# Fitting a nanobody to the loops of a cupredoxin-like domain

How do you grip a surface made of glycines, polar side chains and only a little exposed grease? Glycine offers nothing but backbone, and an amide or hydroxyl is already content in water, so a binder has to repay every hydrogen bond it displaces. That is the problem posed by this mostly loop-built site on an EfeO-type cupredoxin-like domain-containing protein from Lactobacillales.

Target sequence: MNENKQTVNVTVAGGYQPSVIKLKQGVPAEINFKRINDQGCLDVVHSNELGFSEELPVNVTKTVQVPTDQAGEFGFSCGMDMFKGKVEVI

The binder is a nanobody of 118 residues.

Starting sequence: EVQLQASGGGLVQPGGSLRLSCAASGIIISSYFMSWYRQAPGKQREVVATINLDGELQYQDSVEGRFTISRDMAKNTVYLQMNSLKPEDTAVYFCNAVDVTDSGTEYWGQGTQVTVSS

Modelled complex:
Amino acid sequence: MNENKQTVNVTVAGGYQPSVIKLKQGVPAEINFKRINDQGCLDVVHSNELGFSEELPVNVTKTVQVPTDQAGEFGFSCGMDMFKGKVEVI
Amino acid sequence: EVQLQASGGGLVQPGGSLRLSCAASGIIISSYFMSWYRQAPGKQREVVATINLDGELQYQDSVEGRFTISRDMAKNTVYLQMNSLKPEDTAVYFCNAVDVTDSGTEYWGQGTQVTVSS
């Protein structure tokens, strides 16, 4: 059992729920994105700061690895940058 | 039966203001992902503003600073205060509710027309 891994589930449904994700520095982390409807420009989620870009088909869970070696606030957004989320590493 | 009743649209001059209301019945708005969308003629529906279950607000870049989403729990109503309106804000505005805790059941209101024209 890997009790030190941080796994956060984000529902994508015309926005991100939750849109603010708090992670502990130095603990491996991943985000599971699951898009549950086709509303909005949310068919892609990406972050230059966190180093991921994923297509989000409806009802398919996509997992990204999130670096946690640096504390701070790092953004992610939809493909047109209309919806935004934030990762806080502390 | 779930209903989202949007109102408050109208004809307004550029620089004017409108307040849209979305009265909900059959759901408790604090338990849903609530959004305003808009659709201009010949364009795809686009999200304008959202308030998630934790009360966090997000806005499309083109309306940030001009529009404010809010809610009144006592009236089970979501609002969109639209200030400094521009012709490009002309659209039908829709209220949307999504249950993010199950299969993502969503509800749409009827639209309310906003027209910004001199």
């Amino acid at each position: 059992m890997n009790e030190n891994k941080q796994t956060v589930n984000v529902t994508v449904a015309g926005g991100y729920q939750p849109s603010v994700i708090k992670l502990k520095q130095g603990v491996p982390a991943e985000i599971n994105f699951k898009r549950i409807n086709d509303q909005g420009c949310l068919d892609v989620v990406h972050s230059n700061e966190l180093g991921f870009s994923e297509e989000l088909p409806v009802n398919v869970t996509k997992t990204v690895q999130v670096p946690t070696d640096q504390a701070g606030e790092f953004g992610f957004s939809c493909g047109m940058d209309m919806f935004k989320g934030k990762v806080e590493v502390i | 039966e779930v209903q989202l009743q949007a109102s408050g649209g109208g004809l307004v001059q550029p620089g004017g203001s409108l307040r849209l209301s979305c009265a909900a019945s059959g759901i408790i708005i604090s338990s849903y992902f609530m959004s305003w969308y808009r659709q201009a003629p010949g364009k795809q529906r686009e999200v304008v503003a959202t308030i998630n279950l934790d009360g966090e607000l997000q806005y499309q870049d083109s309306v940030e600073g001009r529009f404010t989403i809010s809610r009144d729990m006592a009236k089970n109503t979501v609002y969109l205060q639209m200030n400094s309106l521009k012709p490009e804000d002309t659209a039908v505005y829709f209220c949307n509710a999504v249950d993010v805790t199950d299969s993502g059941t969503e509800y749409w209101g009827q639209g309310t027309q906003v027209t910004v024209s001199s």

Numbering runs sequentially along each chain, with no antibody scheme applied. All structures and binding outcomes here are computed, and none is measured.

In the starting model, the binder's CDR1 lies against the target's G14, G15 and Q17. CDR2 and nearby framework residues cover the target's Q17, S19, V20 and the stretch from M82 to K84, while CDR3 reaches its T11, I36 and N37. Each trial makes substitutions in the best design so far and is compared with that design.

## Trial 1: T50->L, Q58->D, E106->Q

Introducing T50->L, Q58->D and E106->Q greatly raises predicted affinity. In CDR2, L50 meets the target's F83 as threonine did, but with a larger, wholly nonpolar side chain. D58 keeps glutamine's hydrogen bond to the backbone of the target's K84 and adds a salt bridge to that lysine. In CDR3, position 106 trades a hydrogen bond to the target's N37 for contact with its Q39, which also gains a hydrogen bond from the binder's Y37.

No substitution can take the credit alone. All three are carried forward.

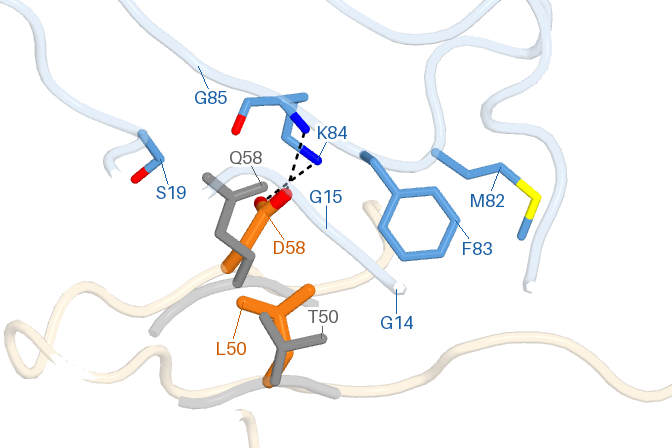
Q58->D and T50->L near the target's M82, F83 and K84, with old side chains gray, new ones orange and target residues blue. In every panel, a dashed line is a polar contact in that particular model; the discussion ignores those that don't recur across predictions.

## Trial 2: L53->I, D58->I

The effect of L53->I with D58->I is predicted to be strongly unfavorable. The binder's L53 had rested against the target's Q17 and hydrogen-bonded to it through its own backbone. Isoleucine branches closer to that backbone, and at 58 it cannot pair with the target's K84. Either could matter, but the variant has no reliable modelled pose, and both are dropped.

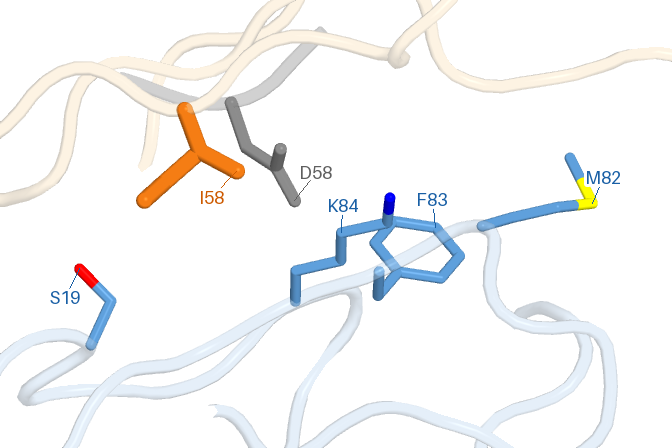
D58->I beside the target's S19, M82, F83 and K84.

## Trial 3: G104->S

With G104->S in place, the binder is predicted to fall far short of the best design so far. The backbone of this CDR3 glycine had hydrogen-bonded to the target's N37, and the serine variant cannot be placed with confidence. The loop may need a conformation, or a close approach, that glycine allows. G104 stays.

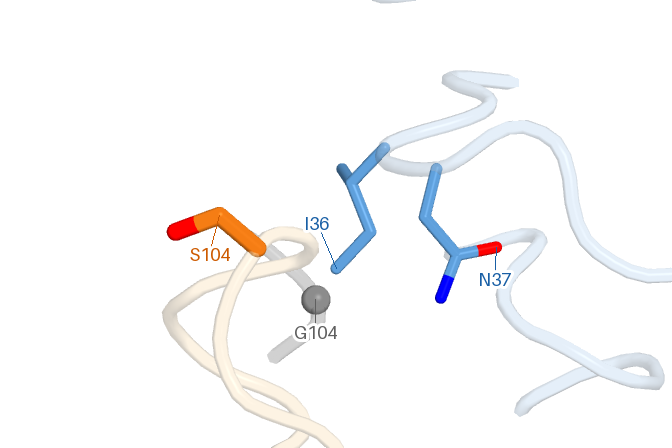
G104->S laid onto the earlier design's pose, near the target's I36 and N37.

## Trial 4: Q106->H

Once Q106->H is made, the binder is expected to hold the target far more loosely. Glutamine had lain against the target's Q39, and a rigid ring may suit that space poorly. With the new pose uncertain, this is only an inference. Histidine is discarded.

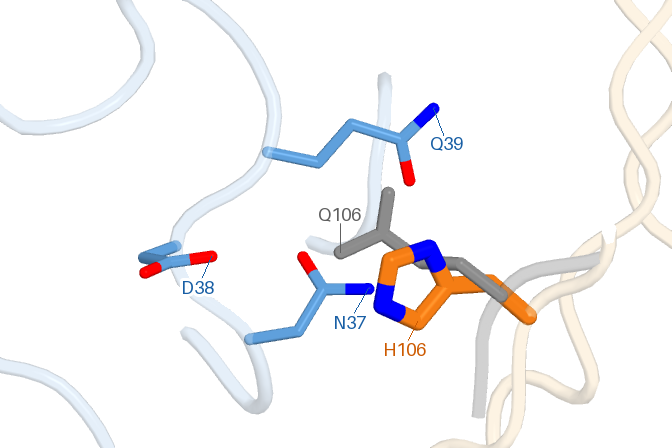
Q106->H laid onto the earlier design's pose, beside the target's N37, D38 and Q39.

## Trial 5: F33->R, Y59->I

For the variant with F33->R and Y59->I, computed affinity decreases. In CDR1, arginine keeps phenylalanine's contact with the target's G14 and G15, leaves Q17, and hydrogen-bonds to the backbone of A13 and Y16. Position 59 in CDR2 retains its backbone bond to the target's K84.

Meanwhile, the binder's N52 and D54 lose their hydrogen bonds to the target's Q17, with N52 turning to S19. The new bonds may not repay that disruption and the cost of stripping water from arginine. Neither substitution is kept.

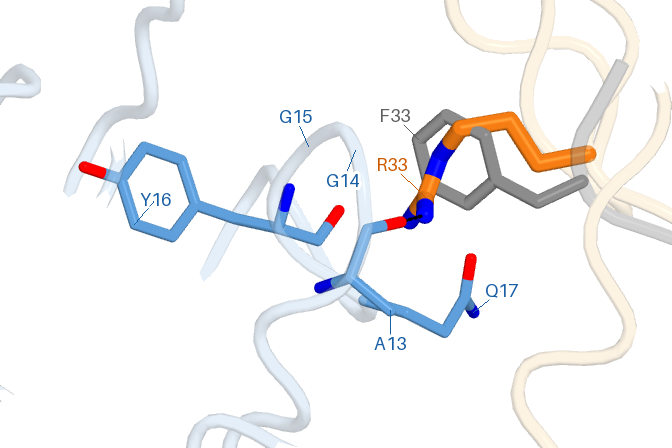
F33->R against the target's loop from A13 to Q17.

## Trial 6: S35->G, E56->D, D58->E

Introducing S35->G, E56->D and D58->E sharply lowers predicted affinity. In CDR1, S35 had only grazed the target's G14. In CDR2, E56 had hydrogen-bonded to the target's S19 and V20, and D58 to its K84. Both acids keep their charge but change their reach, which could misplace them, while glycine could loosen the fold. No dependable pose emerges to settle the matter, and all three are set aside.

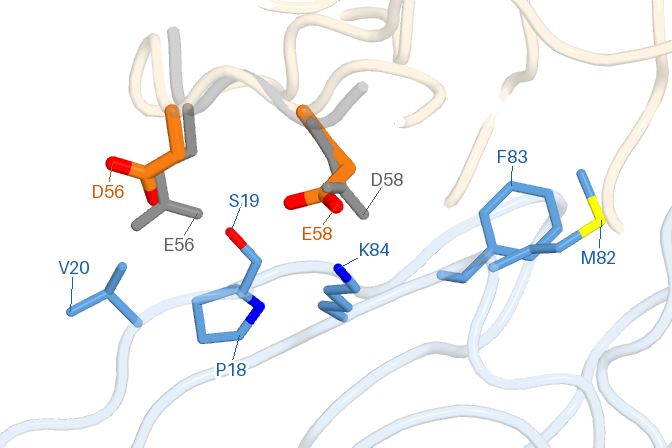
E56->D and D58->E near the target's S19, V20 and K84.

## Trial 7: L53->Y

L53->Y is computed to be highly unfavorable for binding. Tyrosine has the same backbone atoms that leucine used to bond to the target's Q17, yet the variant finds no convincing pose. Perhaps the bulky ring keeps CDR2 from settling there. Leucine remains.

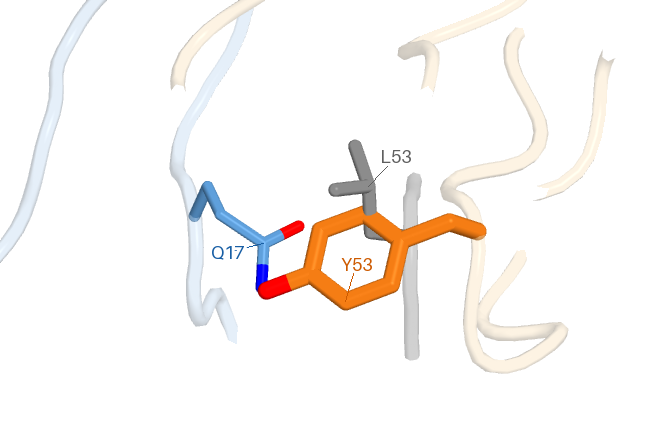
L53->Y laid onto the earlier design's pose, next to the target's Q17.

## Trial 8: N52->D, Q106->T

With N52->D and Q106->T in place, the binder is predicted to outperform the best design so far. In CDR2, N52 had hydrogen-bonded to the target's Q17 and the backbone of Y16. Aspartate still touches Q17 but bonds to both the backbone and side chain of the target's S19, which the binder's E56 releases. A carboxylate is well suited to accepting bonds from a backbone NH and a hydroxyl together.

The shorter T106 turns simple contact with the target's Q39 into a hydrogen bond. Either change could drive the gain, and both are carried forward.

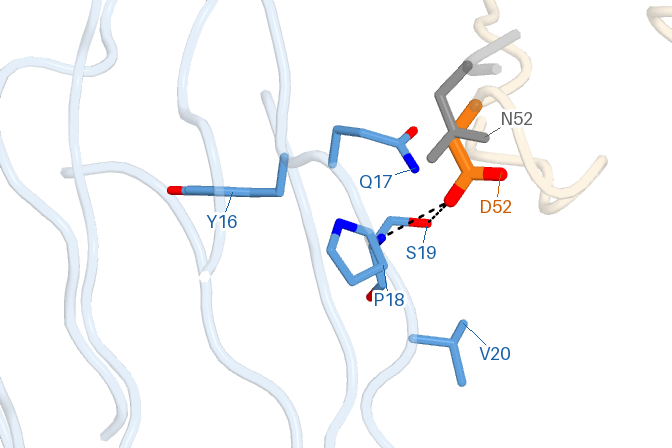
N52->D alongside the target's Y16 to V20.

## Trial 9: D52->H

Once D52->H is made, modelled binding becomes much weaker. Histidine bonds to the backbone of the target's Y16 but gives up aspartate's hold on S19 and Q17. Next door, the binder's L53 loses Q17 as well, which suggests that the larger ring displaces this part of CDR2. Aspartate stays.

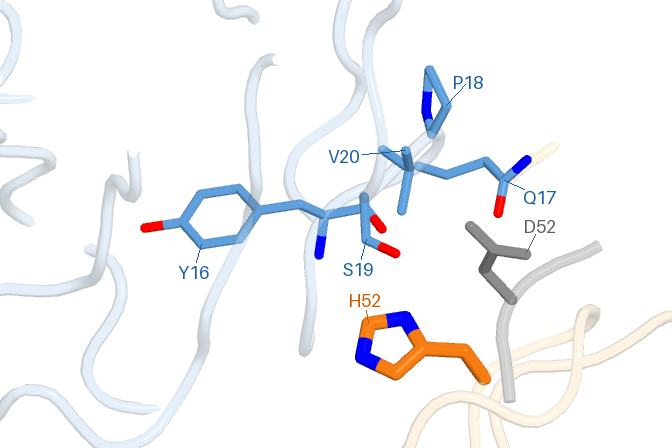
D52->H with the target's Y16, Q17 and S19.

## Trial 10: F33->L

For the F33->L variant, predicted affinity increases. By now phenylalanine's contact has narrowed to the target's G15, and leucine makes the same one, so the contacts do not explain the gain. A smaller, more flexible hydrophobe may simply sit better against bare backbone. L33 joins the best design so far.

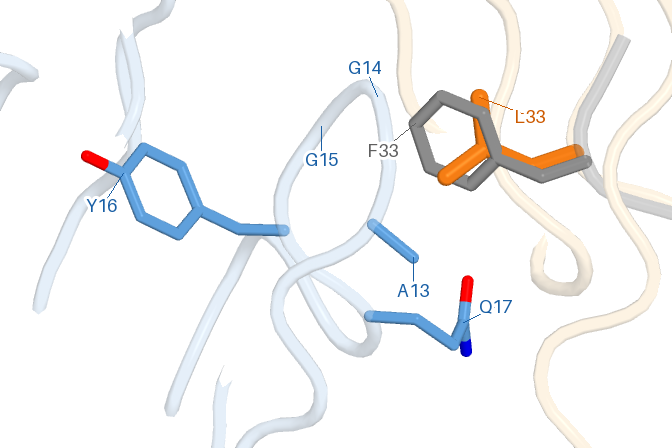
F33->L facing the target's G14 and G15.

## Trial 11: L50->T, D58->S

Introducing L50->T and D58->S leaves predicted affinity about where it was. T50 loses steady contact with the target's F83. S58 still touches the target's K84 but forms neither the salt bridge nor the hydrogen bond, and the binder's Y59 loses its backbone bond there too.

The binder's Y37 now meets the target's F83, which may partly compensate. Whatever the reason, the leucine and the salt bridge look dispensable in this setting. With no gain, the design keeps L50 and D58.

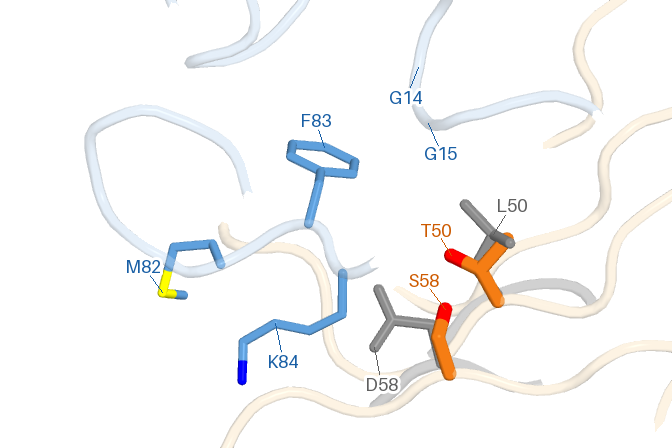
D58->S and L50->T near the target's M82, F83 and K84.

## Trial 12: L50->Y, D52->N, T106->A

The combination of L50->Y, D52->N and T106->A is predicted to be unfavorable. Y50 keeps contact with the target's F83 and extends to G15 and the backbone of Y16. N52 returns to the target's Y16 and Q17, leaving S19 to the binder's E56. A106 cannot hydrogen-bond through its side chain and only brushes the target's Q39.

Undoing the arrangement from trial 8 may outweigh tyrosine's added contacts, though tyrosine could itself be costly. None is retained.

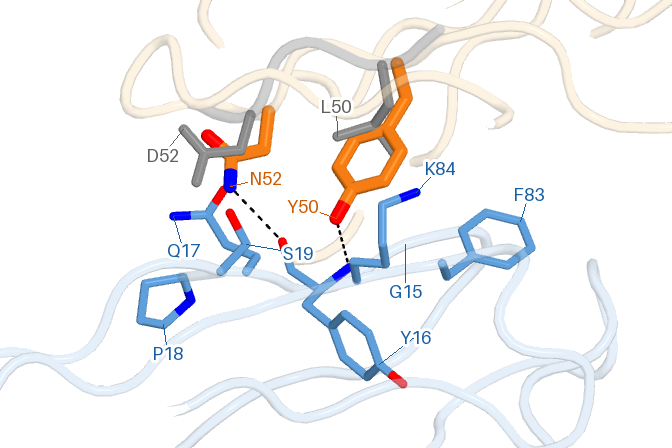
D52->N and L50->Y among the target's G15, Y16, Q17, S19 and F83.

## Trial 13: L33->Y, L53->F, N96->T

With L33->Y, L53->F and N96->T in place, the binder is computed to trail the best design so far by a wide margin. Rings replace the leucines that met the target's G15 and Q17, and CDR3 loses the asparagine that bonded to its Q39. The pose is unresolved, so crowding is only a guess, albeit one consistent with trial 7. All three are dropped.

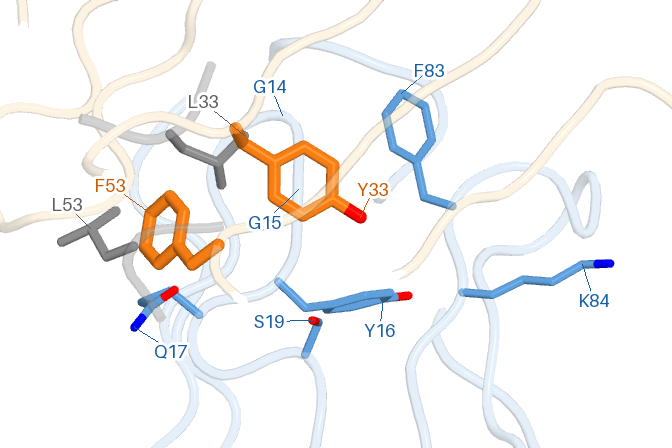
L33->Y and L53->F near the target's G14 to Q17.

## Trial 14: D52->T, E56->I, D58->Q

Once D52->T, E56->I and D58->Q are made, the binder is expected to bind far more weakly. T52 loses the bonds to the target's S19 and barely reaches its loop, while I56 preserves contact with its V20. Q58 bonds to the target's S19 and K84 backbone but has no salt bridge. The binder's D54 and Y59 also lose hydrogen bonds.

Since trial 11 tolerates losing the salt bridge, the changes at 52 and 56 deserve suspicion, though nothing is isolated. The set is rejected.

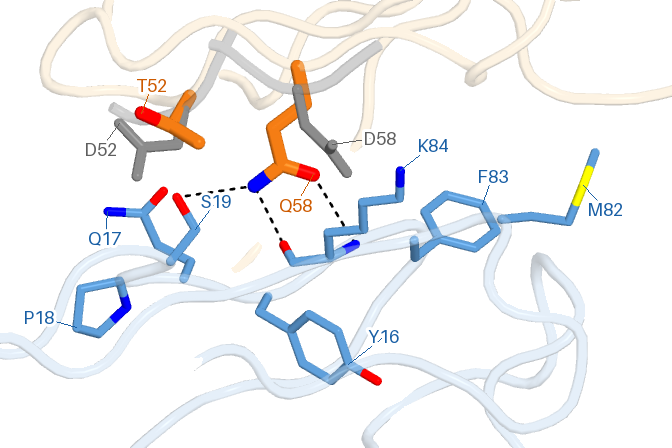
D52->T and D58->Q with the target's Q17, S19 and K84.

## Trial 15: L33->G

For the L33->G variant, computed affinity drops steeply. Leucine had covered the target's G15, whereas glycine makes no lasting contact. With no side chain on either partner, a gap probably opens. L33 stays.

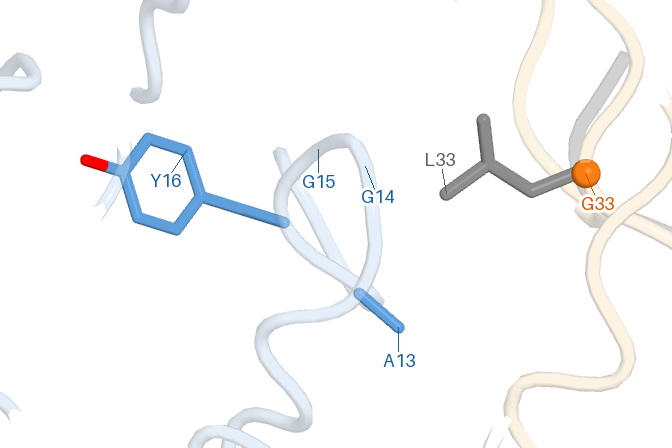
L33->G opposite the target's A13 to Y16.

## Trial 16: L50->F, L53->E, D102->S

Introducing L50->F, L53->E and D102->S greatly lowers predicted affinity. The changes put a ring where leucine met the target's F83, a charge where leucine met its Q17, and a serine where CDR3 skimmed its I36. Position 53 is again a suspect, but without a trustworthy pose the cause remains open. None is carried forward.

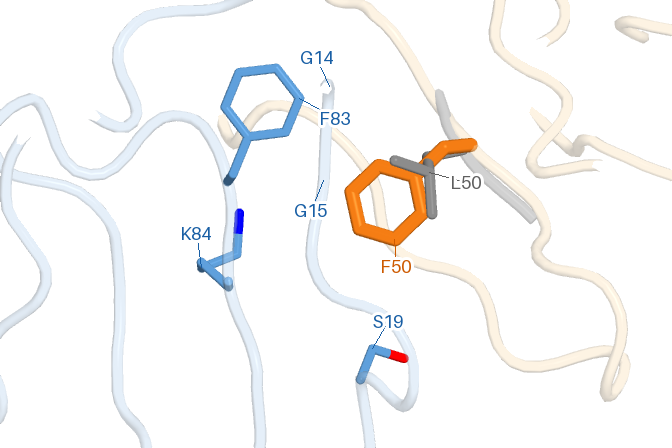
L50->F laid onto the earlier design's pose, near the target's G15, F83 and K84.

## Trial 17: L33->N

L33->N is predicted to be very unfavorable for binding, and the variant cannot be positioned reliably. Asparagine is close to leucine in size but polar, which suggests that covering the target's G15 takes nonpolar surface as well as volume. Leucine is kept.

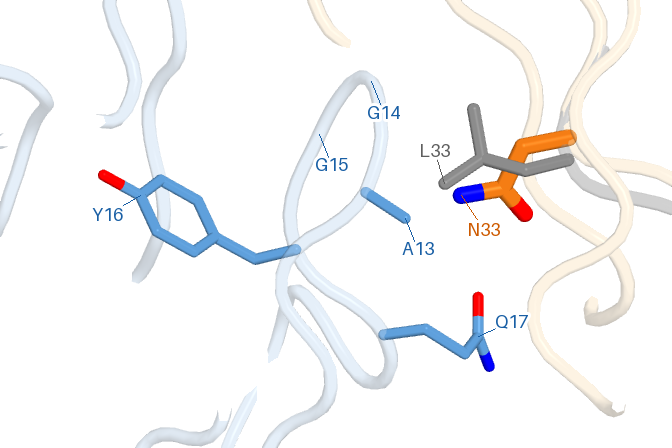
L33->N beside the target's G14, G15 and Y16.

## Trial 18: D102->L

With D102->L in place, the binder is predicted to roughly match the best design so far. Both side chains make only glancing contact with the target's I36, so this CDR3 position probably has little to gain from a hydrophobe. D102 remains.

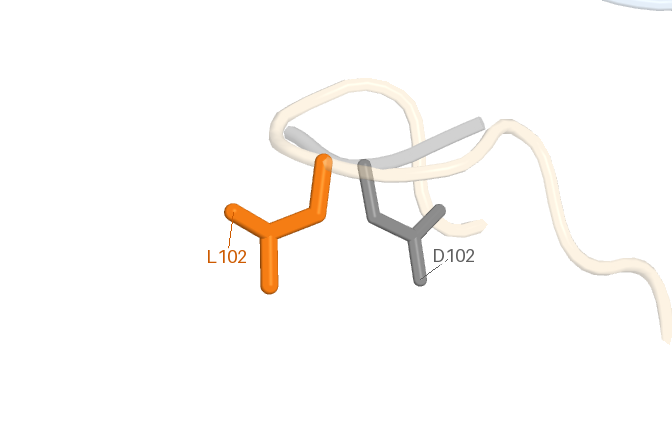
D102->L, with no target residue close enough to be drawn.

## The best design overall

The best design comes from trial 10 and differs from the start by F33->L, T50->L, N52->D, Q58->D and E106->T. It is predicted to bind far better than the starting nanobody, with a confidently modelled interface.

Final sequence: EVQLQASGGGLVQPGGSLRLSCAASGIIISSYLMSWYRQAPGKQREVVALIDLDGELDYQDSVEGRFTISRDMAKNTVYLQMNSLKPEDTAVYFCNAVDVTDSGTTYWGQGTQVTVSS

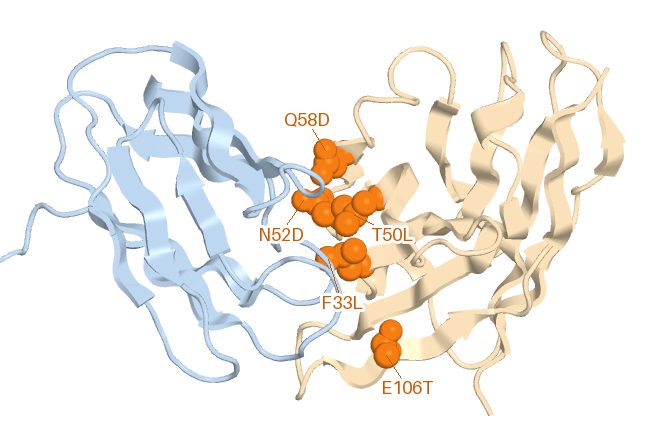
The final complex, with the target pale blue, the binder pale orange and side chains that differ from the start as orange spheres.

## What this target wants

The predictions favor a medium-sized hydrophobe at binder position 33, over the target's G15. Leucine beats phenylalanine, while glycine and asparagine cost a great deal.

CDR2 carries much of the interface. The models favor a compact hydrogen-bond acceptor at 52, with aspartate engaging the target's S19, and L53 and D54 holding its Q17. Every variant replacing L53 fares badly, though only tyrosine is tried alone. The binder's V47 and L50 cover the target's F83, and its D58 and D61 pair with K84, although threonine at 50 with serine at 58 does about as well.

In CDR3, the predictions favor glycine at 104 beside the target's N37 and a small polar residue at 106, where threonine joins the binder's Y37 and N96 around the target's Q39. The changes to avoid are histidine at 52 or 106, a ring at 53, serine at 104, and a missing or polar side chain at 33.